Scientist: A phenylalanine is the only aromatic residue at this site on a RelE/ParE family toxin from Moorena, part of a type II toxin-antitoxin system.

The target sequence is: MNNSIEVVFDPRAEEDLDAAAQWYAKQSSEAALGFLKEITTVVERISQYPEAYTVVKSQVRRAPTRRFPFYVYYRFDGDRVTVFAVLHIRRAPDAWQMR

The 94-residue starting minibinder is: EEDREDFDLKGESHIPEEIRILRKAIVFLFGRGGRYATLKFEKNGKDYTLYIYREKNAKTLKIRLKEDEEEEPGPEKEVTPSEFVDILAELLKN

Predicted starting complex, target first:
Amino acid sequence: MNNSIEVVFDPRAEEDLDAAAQWYAKQSSEAALGFLKEITTVVERISQYPEAYTVVKSQVRRAPTRRFPFYVYYRFDGDRVTVFAVLHIRRAPDAWQMR
Amino acid sequence: EEDREDFDLKGESHIPEEIRILRKAIVFLFGRGGRYATLKFEKNGKDYTLYIYREKNAKTLKIRLKEDEEEEPGPEKEVTPSEFVDILAELLKN
């Protein structure tokens, strides 16, 4: 089993996850767990198929979560995936560019 | 064995501690393999250590749960990241 790409999270993406998890936890623990489970599922797919998702611009791609309204933004350099943002779909379309 | 990263339930946070630890575990799950992590927690008055290891580039990870009072950890299980999150979420429930 040797086809999983290393995924590194930029500190700002970790902050995005914390903020979203905090918001869902105020609603319920189940919602926060569900959100984190969905992120795990999406990132697992990115690590196995880093080129499967839509190119937004240049090397930037994004993968949608299905059960939550978020995009996982990442770059793939051929050896490593860097997740640099996890943003609500209603954020401005170019909000990731500040990353 | 290369780097080691330990998770501890004693952090302060605006997030329930269990959710914060789970988020940190997710970041660890996908990073550079060949690393150990441990998670120490208390449940029903007993102390536990969860041992977590992922070989470099592996799709799965190996876990063992130890009740700290016992001499040896329990059996090793091989799990996917998604399975691990389910297991961890269940272990951290009150």
């Amino acid at each position: 089993m040797n086809n999983s790409i290393e995924v590194v999270f930029d500190p700002r993406a970790e902050e995005d996850l914390d903020a979203a998890a905090q918001w869902y936890a105020k609603q319920s623990s189940e919602a926060a767990l569900g959100f984190l489970k969905e992120i795990t599922t999406v990132v697992e797919r990115i690590s196995q198929y880093p080129e499967a998702y839509t190119v937004v611009k240049s090397q930037v791609r994004r993968a949608p979560t299905r059960r939550f309204p978020f995009y996982v933004y990442y770059r793939f350099d051929g050896d490593r995936v860097t997740v640099f943002a996890v943003l609500h779909i209603r954020r401005a379309p170019d909000a990731w560019q500040m990353r | 064995e290369e780097d080691r990263e330990d998770f501890d339930l004693k952090g302060e946070s605006h997030i329930p501690e269990e959710i914060r630890i789970l988020r940190k575990a997710i970041v660890f799950l996908f990073g550079r393999g060949g690393r150990y992590a441990t998670l120490k927690f208390e449940k029903n008055g007993k102390d536990y250590t969860l041992y977590i290891y992922r070989e470099k580039n592996a799709k799965t990870l190996k876990i063992r749960l130890k009740e700290d009072e016992e001499e040896e950890p329990g059996p090793e299980k091989e799990v996917t990241p998604s399975e691990f999150v389910d297991i961890l979420a269940e272990l951290l429930k009150n």

How do they meet?

Colleague: The binder's first helix lies across target Phe9, Leu17 and Leu36, its second helix faces target Lys37 and Glu44, and its loops reach toward the target's N-terminus. The structures and binding effects are all computed, so however plausible they seem, none is a measurement. Each trial edits the best design so far, the template.

Scientist: What happens with asparagine in place of Arg23, in the binder's first helix?

Colleague: Predicted affinity is about unchanged, and the template stays. Arginine forms salt bridges with target Glu14 and Asp18 and rests against Leu17 and Leu36. Asparagine keeps the Leu17 contact and hydrogen-bonds to Asp18, which may partly compensate.

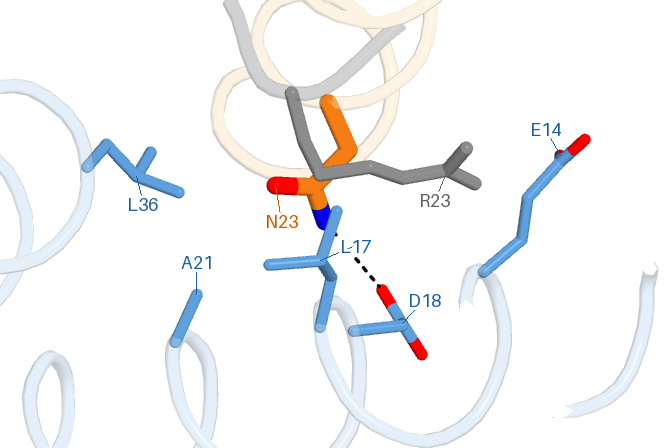
Asparagine (orange) in place of binder Arg23 (gray), with target residues including Glu14, Leu17 and Asp18 in blue. These views use one predicted model apiece and draw its polar contacts as dashes; the text follows the consensus of the predictions, so the two can differ.

Scientist: And glycine in place of Phe30, further along that helix?

Colleague: That is expected to reduce affinity. The backbone hydrogen bond to target Val7 survives, but the ring's packing against target Val7, Thr40, Val43 and Glu44 disappears, probably leaving that surface uncovered.

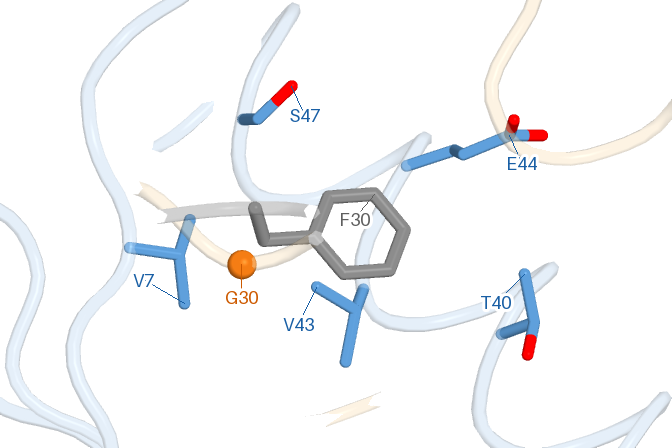
Glycine in place of binder Phe30, with target Val7, Thr40, Val43 and Glu44.

Scientist: In the binder's second helix, what about aspartate in place of Ser82 and tyrosine in place of Asp86?

Colleague: Predicted affinity decreases sharply. Serine hydrogen-bonds to target Glu44, and the original aspartate pairs with target Lys37. The variant cannot be placed reliably, so charge repulsion and a lost salt bridge are only possible causes.

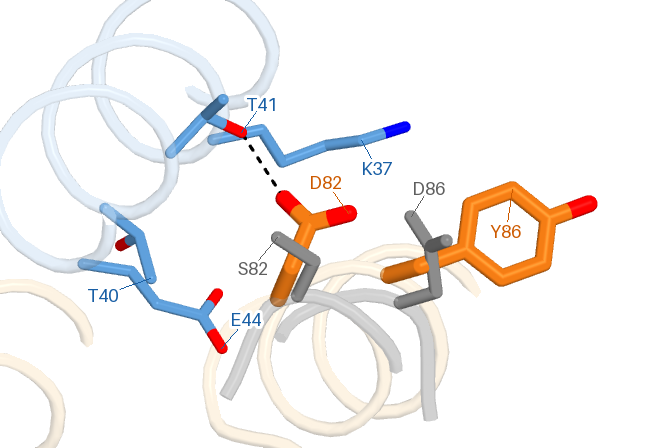
Aspartate and tyrosine in place of binder Ser82 and Asp86, with target Lys37 and Glu44.

Scientist: What about proline in place of Arg32, in the loop after the binder's first helix?

Colleague: The modelled interaction gets much stronger, and this becomes the template. A backbone hydrogen bond to target Glu6 gives way to packing against the same residue. Proline restricts the backbone, so it may hold the loop in a shape that suits the target's strand.

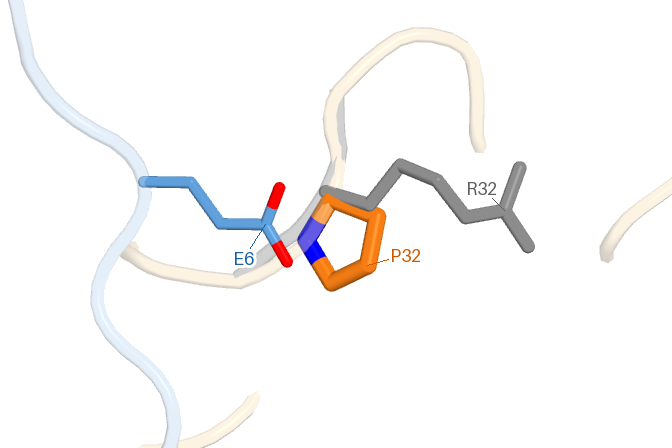
Proline in place of binder Arg32, with target Glu6.

Scientist: Suppose the binder has lysine in place of Gly31, in that loop, and glutamate in place of Ser82.

Colleague: It is a far poorer predicted binder. Glycine's backbone hydrogen bond to target Val7 is lost, and lysine hardly reaches that residue. Glutamate bonds to target Thr41 instead of Glu44, while binder Asn57 loses its backbone bond to target Ser4. A disturbed loop or neighboring negative charges could be responsible, but the trial doesn't separate them.

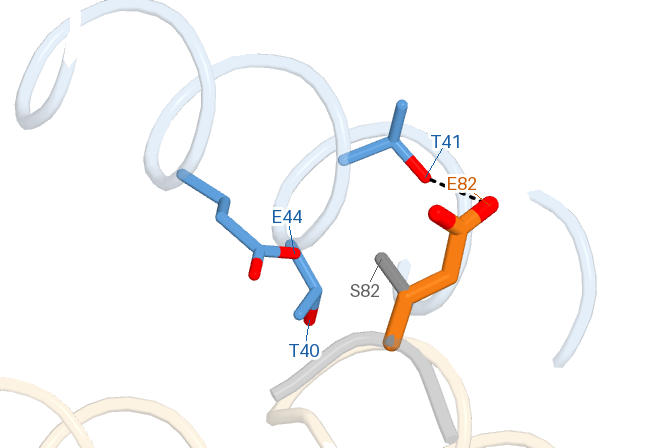
Glutamate in place of binder Ser82, with target Thr40, Thr41 and Glu44.

Scientist: How does isoleucine in place of Val85 fare, in the binder's second helix?

Colleague: It is expected to enhance affinity, and it joins Pro32 in the template. Valine touches target Lys37 and Thr40, whereas isoleucine here rests on Thr40. Its extra carbon may improve the fit, though the contacts alone don't explain the gain.

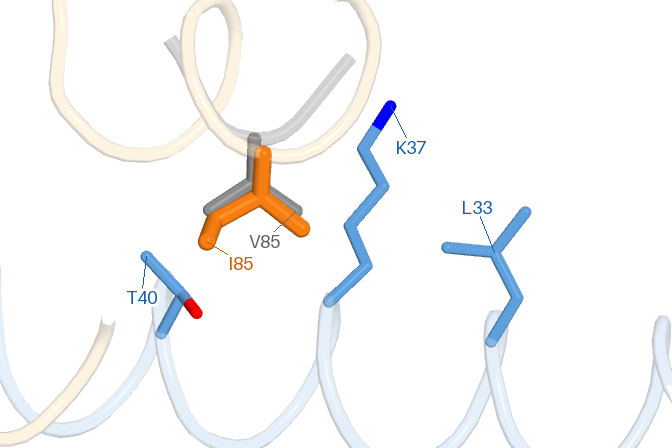
Isoleucine in place of binder Val85, with target Leu33, Lys37 and Thr40.

Scientist: And alanine in place of binder Ser82?

Colleague: The modelled interaction gets weaker. Alanine lacks the hydroxyl that can hydrogen-bond to target Glu44, and it only grazes that residue and target Thr40. Because this edit comes alone, it suggests that the bond is useful.

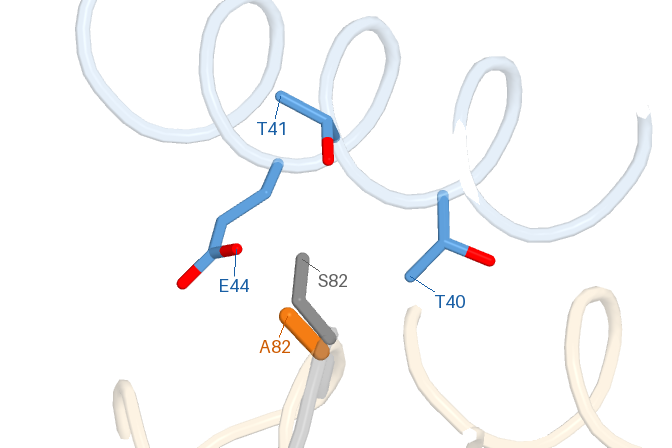
Alanine in place of binder Ser82, with target Thr40 and Glu44.

Scientist: What about phenylalanine in place of Arg23 with alanine in place of Phe30, in the binder's first helix?

Colleague: The pair is predicted to destabilize the complex severely. No dependable arrangement emerges, so the new contacts are unknown. Presumably it is costly to give up both the salt bridge to target Glu14 and the ring covering target Thr40 and Val43.

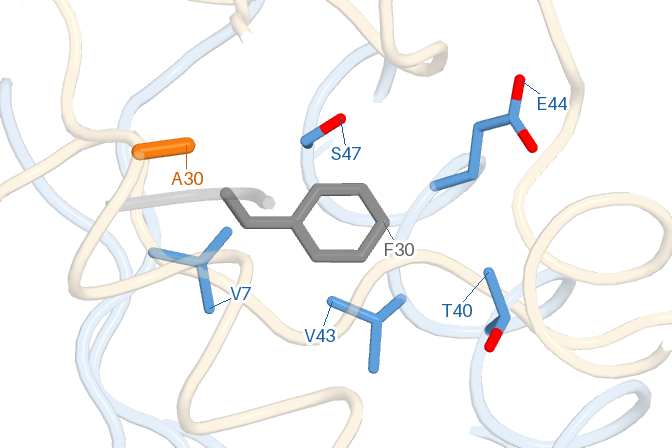
Alanine in place of binder Phe30, with the variant laid onto the earlier design's pose beside target Val7, Thr40 and Val43.

Scientist: Take glutamine in place of Arg23, plus isoleucine in place of Ala89 in the binder's second helix.

Colleague: Predicted affinity decreases. Glutamine touches target Asp18 and Leu36 but cannot keep the salt bridge to Glu14. Isoleucine meets target Leu33, as alanine does. Either edit could contribute.

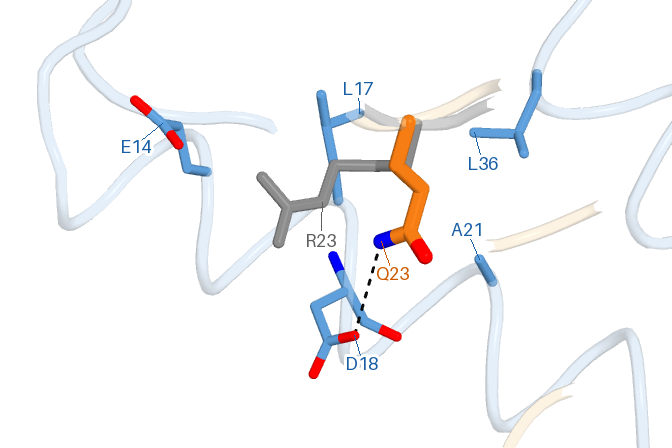
Glutamine in place of binder Arg23, with target Glu14, Asp18 and Leu36.

Scientist: What does glutamine in place of Arg23 do alone?

Colleague: This too is a poorer predicted binder, so a loss doesn't require the edit at Ala89. Packing against target Leu17 and Leu36 remains, while the Glu14 salt bridge goes. The charge seems useful in this template, although the starting design tolerates neutral asparagine.

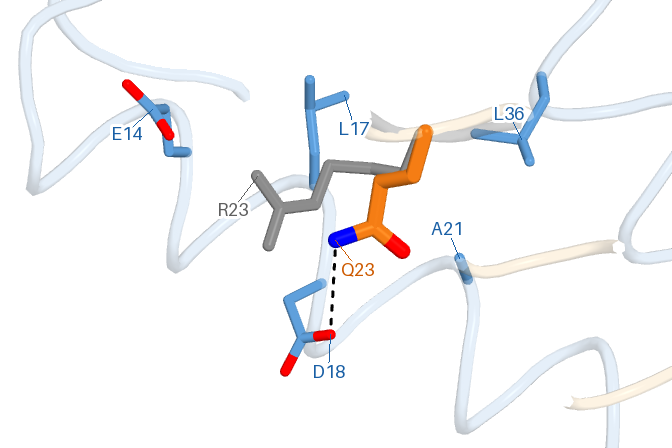
Glutamine in place of binder Arg23, with target Glu14, Leu17 and Leu36.

Scientist: How about phenylalanine in place of binder Ser82?

Colleague: It is expected to reduce affinity. The ring leans on target Lys37, and the hydrogen bond to target Glu44 is gone. As with alanine, a nonpolar side chain apparently cannot make up for the hydroxyl.

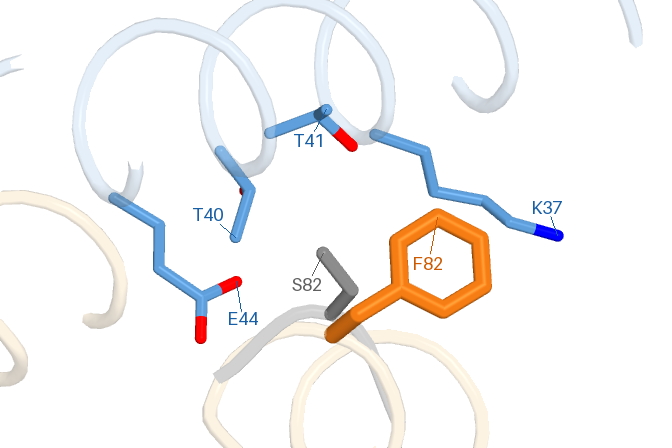
Phenylalanine in place of binder Ser82, with target Lys37 and Glu44.

Scientist: And arginine in place of Lys10, in a binder loop, with proline in place of Ile15, in the first helix?

Colleague: The modelled interaction is about as strong as before, so neither is kept. Neither loop residue has a steady target contact. Isoleucine lies against target Asp18 and Gln22, while proline just brushes Ser29. Some packing elsewhere also goes, and the contacts don't explain why this costs so little.

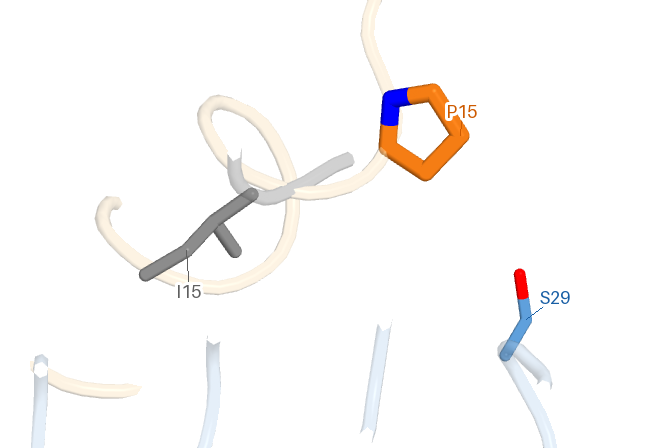
Proline in place of binder Ile15, with the old binder laid onto the new pose beside target Ser29.

Scientist: What comes of leucine in place of binder Ala89?

Colleague: Predicted affinity decreases greatly. Both side chains touch target Leu33, and binder Glu18 and Leu22 even gain contacts with it, so the contacts offer no clear cause. Perhaps the added bulk changes how the helices sit.

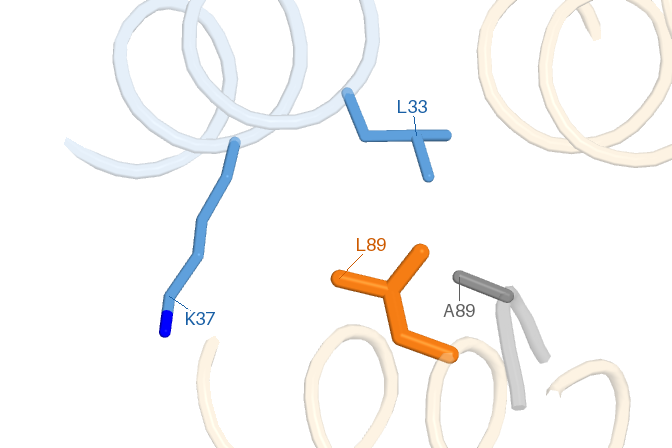
Leucine in place of binder Ala89, with target Leu33 and Lys37.

Scientist: In the binder's first helix, what about valine in place of Pro16 and methionine in place of Phe30?

Colleague: Together they are predicted to stabilize the complex, and both enter the template. Proline scarcely meets target Ala25, whereas valine rests against Gln22. Methionine keeps target Thr40 and Val43 and reaches Phe9, though the contacts with Val7 and Glu44 go, including the backbone bond. Its flexible chain may follow this nonpolar surface well. Binder Arg20 also gains a salt bridge to target Asp18. Neither edit can take the credit alone.

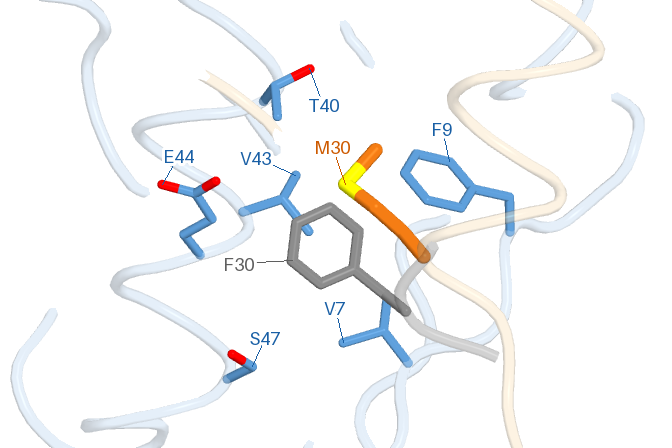
Methionine in place of binder Phe30, with target Val7, Phe9, Thr40 and Val43.

Scientist: On this template, what does glutamine in place of Arg23 do?

Colleague: Predicted affinity holds about level, and arginine stays. The salt bridges to target Glu14 and Asp18 go, but glutamine hydrogen-bonds to the Asp18 backbone and still covers target Leu17 and Leu36. Binder Arg20 now pairs with that acidic patch too, which may make this charge more dispensable.

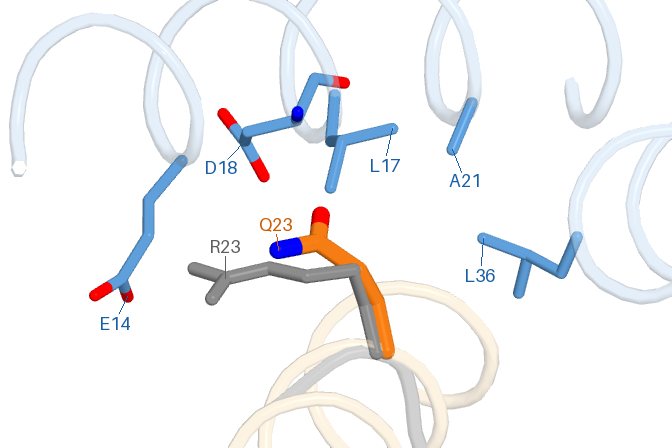
Glutamine in place of binder Arg23, with target Glu14, Leu17, Asp18 and Leu36.

Scientist: And methionine in place of Val27, one turn along the binder's helix?

Colleague: No real change in affinity is expected, so valine remains. Both touch target Phe9, with methionine exchanging target Glu14 for Leu17. Meanwhile binder Ile26 loses target Leu36 and binder Met30 loses Phe9, so the longer chain may gain packing at its neighbors' expense.

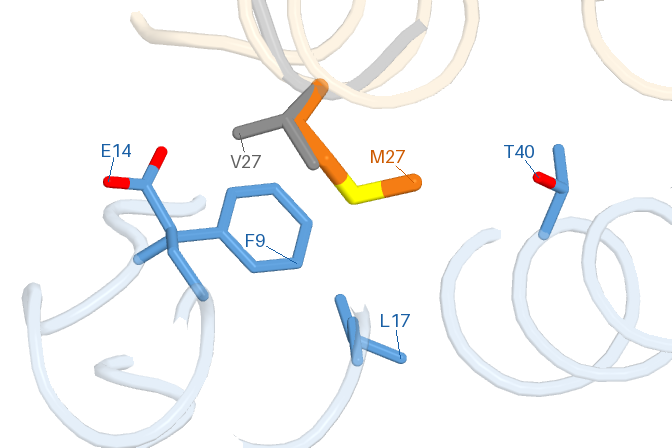
Methionine in place of binder Val27, with target Phe9, Glu14 and Leu17.

Scientist: What about methionine in place of Ile85, in the binder's second helix?

Colleague: It is a comparable predicted binder, and the template is unchanged. Isoleucine now lies against target Leu33, Leu36, Lys37 and Thr40. Methionine retains all but Leu33, so either hydrophobic shape seems to serve.

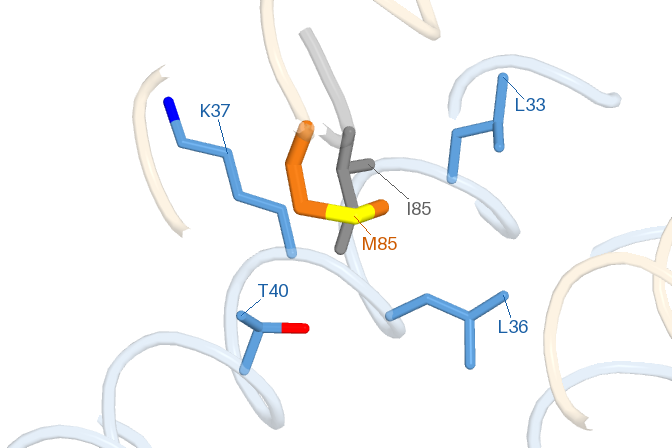
Methionine in place of binder Ile85, with target Leu33, Leu36, Lys37 and Thr40.

Scientist: How does glutamate in place of Lys59 fare, in a binder loop?

Colleague: The complex's predicted stability hardly moves, and the edit isn't kept. Lysine rests on target Gln48, while glutamate only skims Gln48 and Ser4. Tolerance of a reversed charge suggests that this position contributes little.

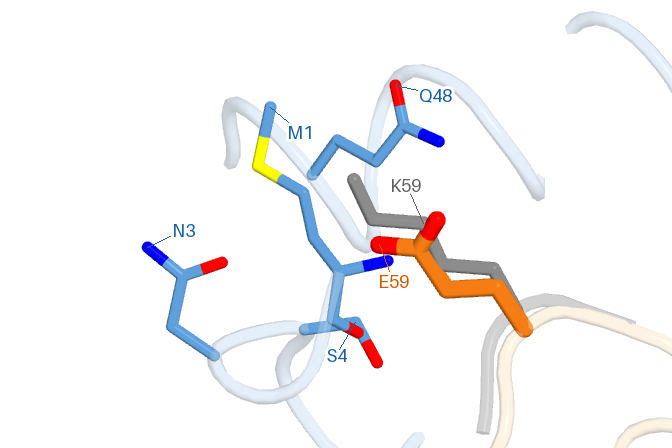
Glutamate in place of binder Lys59, with target Ser4 and Gln48.

Scientist: And methionine in place of Pro32, in the loop after the binder's first helix?

Colleague: The modelled interaction gets weaker, so proline stays. In this template it touches target Glu6 and Val8, while methionine keeps only Glu6. Both methionine and the original arginine are long and flexible, which supports the idea that a compact, rigid residue suits this loop.

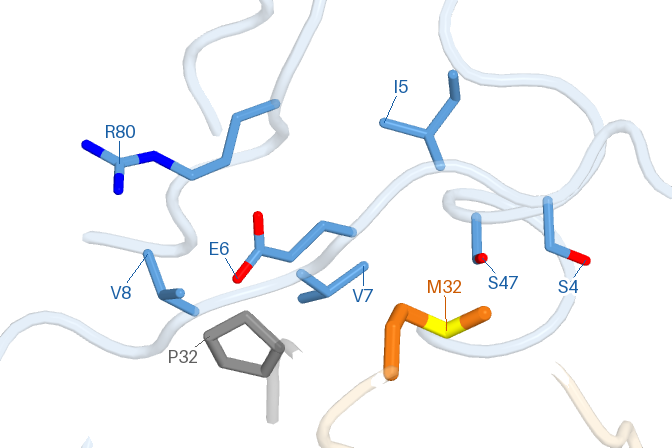
Methionine in place of binder Pro32, with target Glu6 and Val8.

Scientist: Which design comes out best overall?

Colleague: The one with valine in place of Pro16, methionine in place of Phe30, proline in place of Arg32 and isoleucine in place of Val85. It is a far better predicted binder than the starting design, and its interface is modelled with confidence.

Its sequence is: EEDREDFDLKGESHIVEEIRILRKAIVFLMGPGGRYATLKFEKNGKDYTLYIYREKNAKTLKIRLKEDEEEEPGPEKEVTPSEFIDILAELLKN

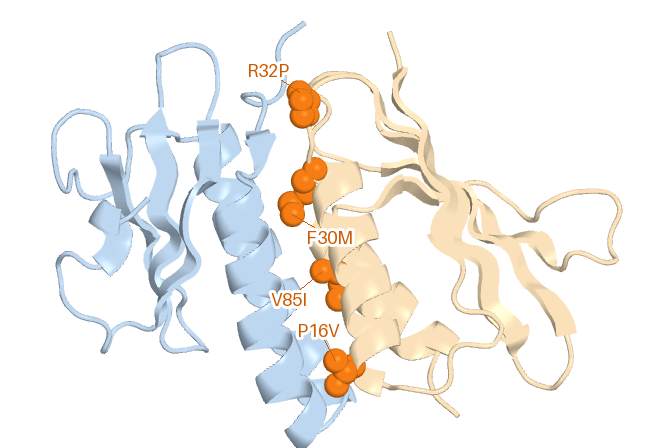
The whole final complex, with the target pale blue, the binder pale orange and the side chains that differ from the start as orange spheres.

Scientist: So what does this target want from a binder?

Colleague: The predictions favor a hydrophobic face with polar partners at its edges. Binder Ile19, Ile26 and Val27 cover target Leu33, Leu36 and Phe9. Binder position 30 calls for a large nonpolar side chain against target Thr40 and Val43, and position 85 suits isoleucine or methionine. Proline at binder position 32, against target Glu6 and Val8, gives the largest predicted gain.

At the edges, the predictions favor serine at binder position 82, hydrogen-bonded to target Glu44. The best design also pairs its Asp86 with target Lys37, and its Arg20 and Arg23 with the target's acidic patch at Glu14 and Asp18, though the need for Arg23 depends on the template.

In the binder, they argue against stripping the side chain from position 30, putting a long flexible one at 32, or placing leucine at 89. Nonpolar residues at 82 are also disfavored, and acidic ones there are suspect, although those appear only alongside other edits.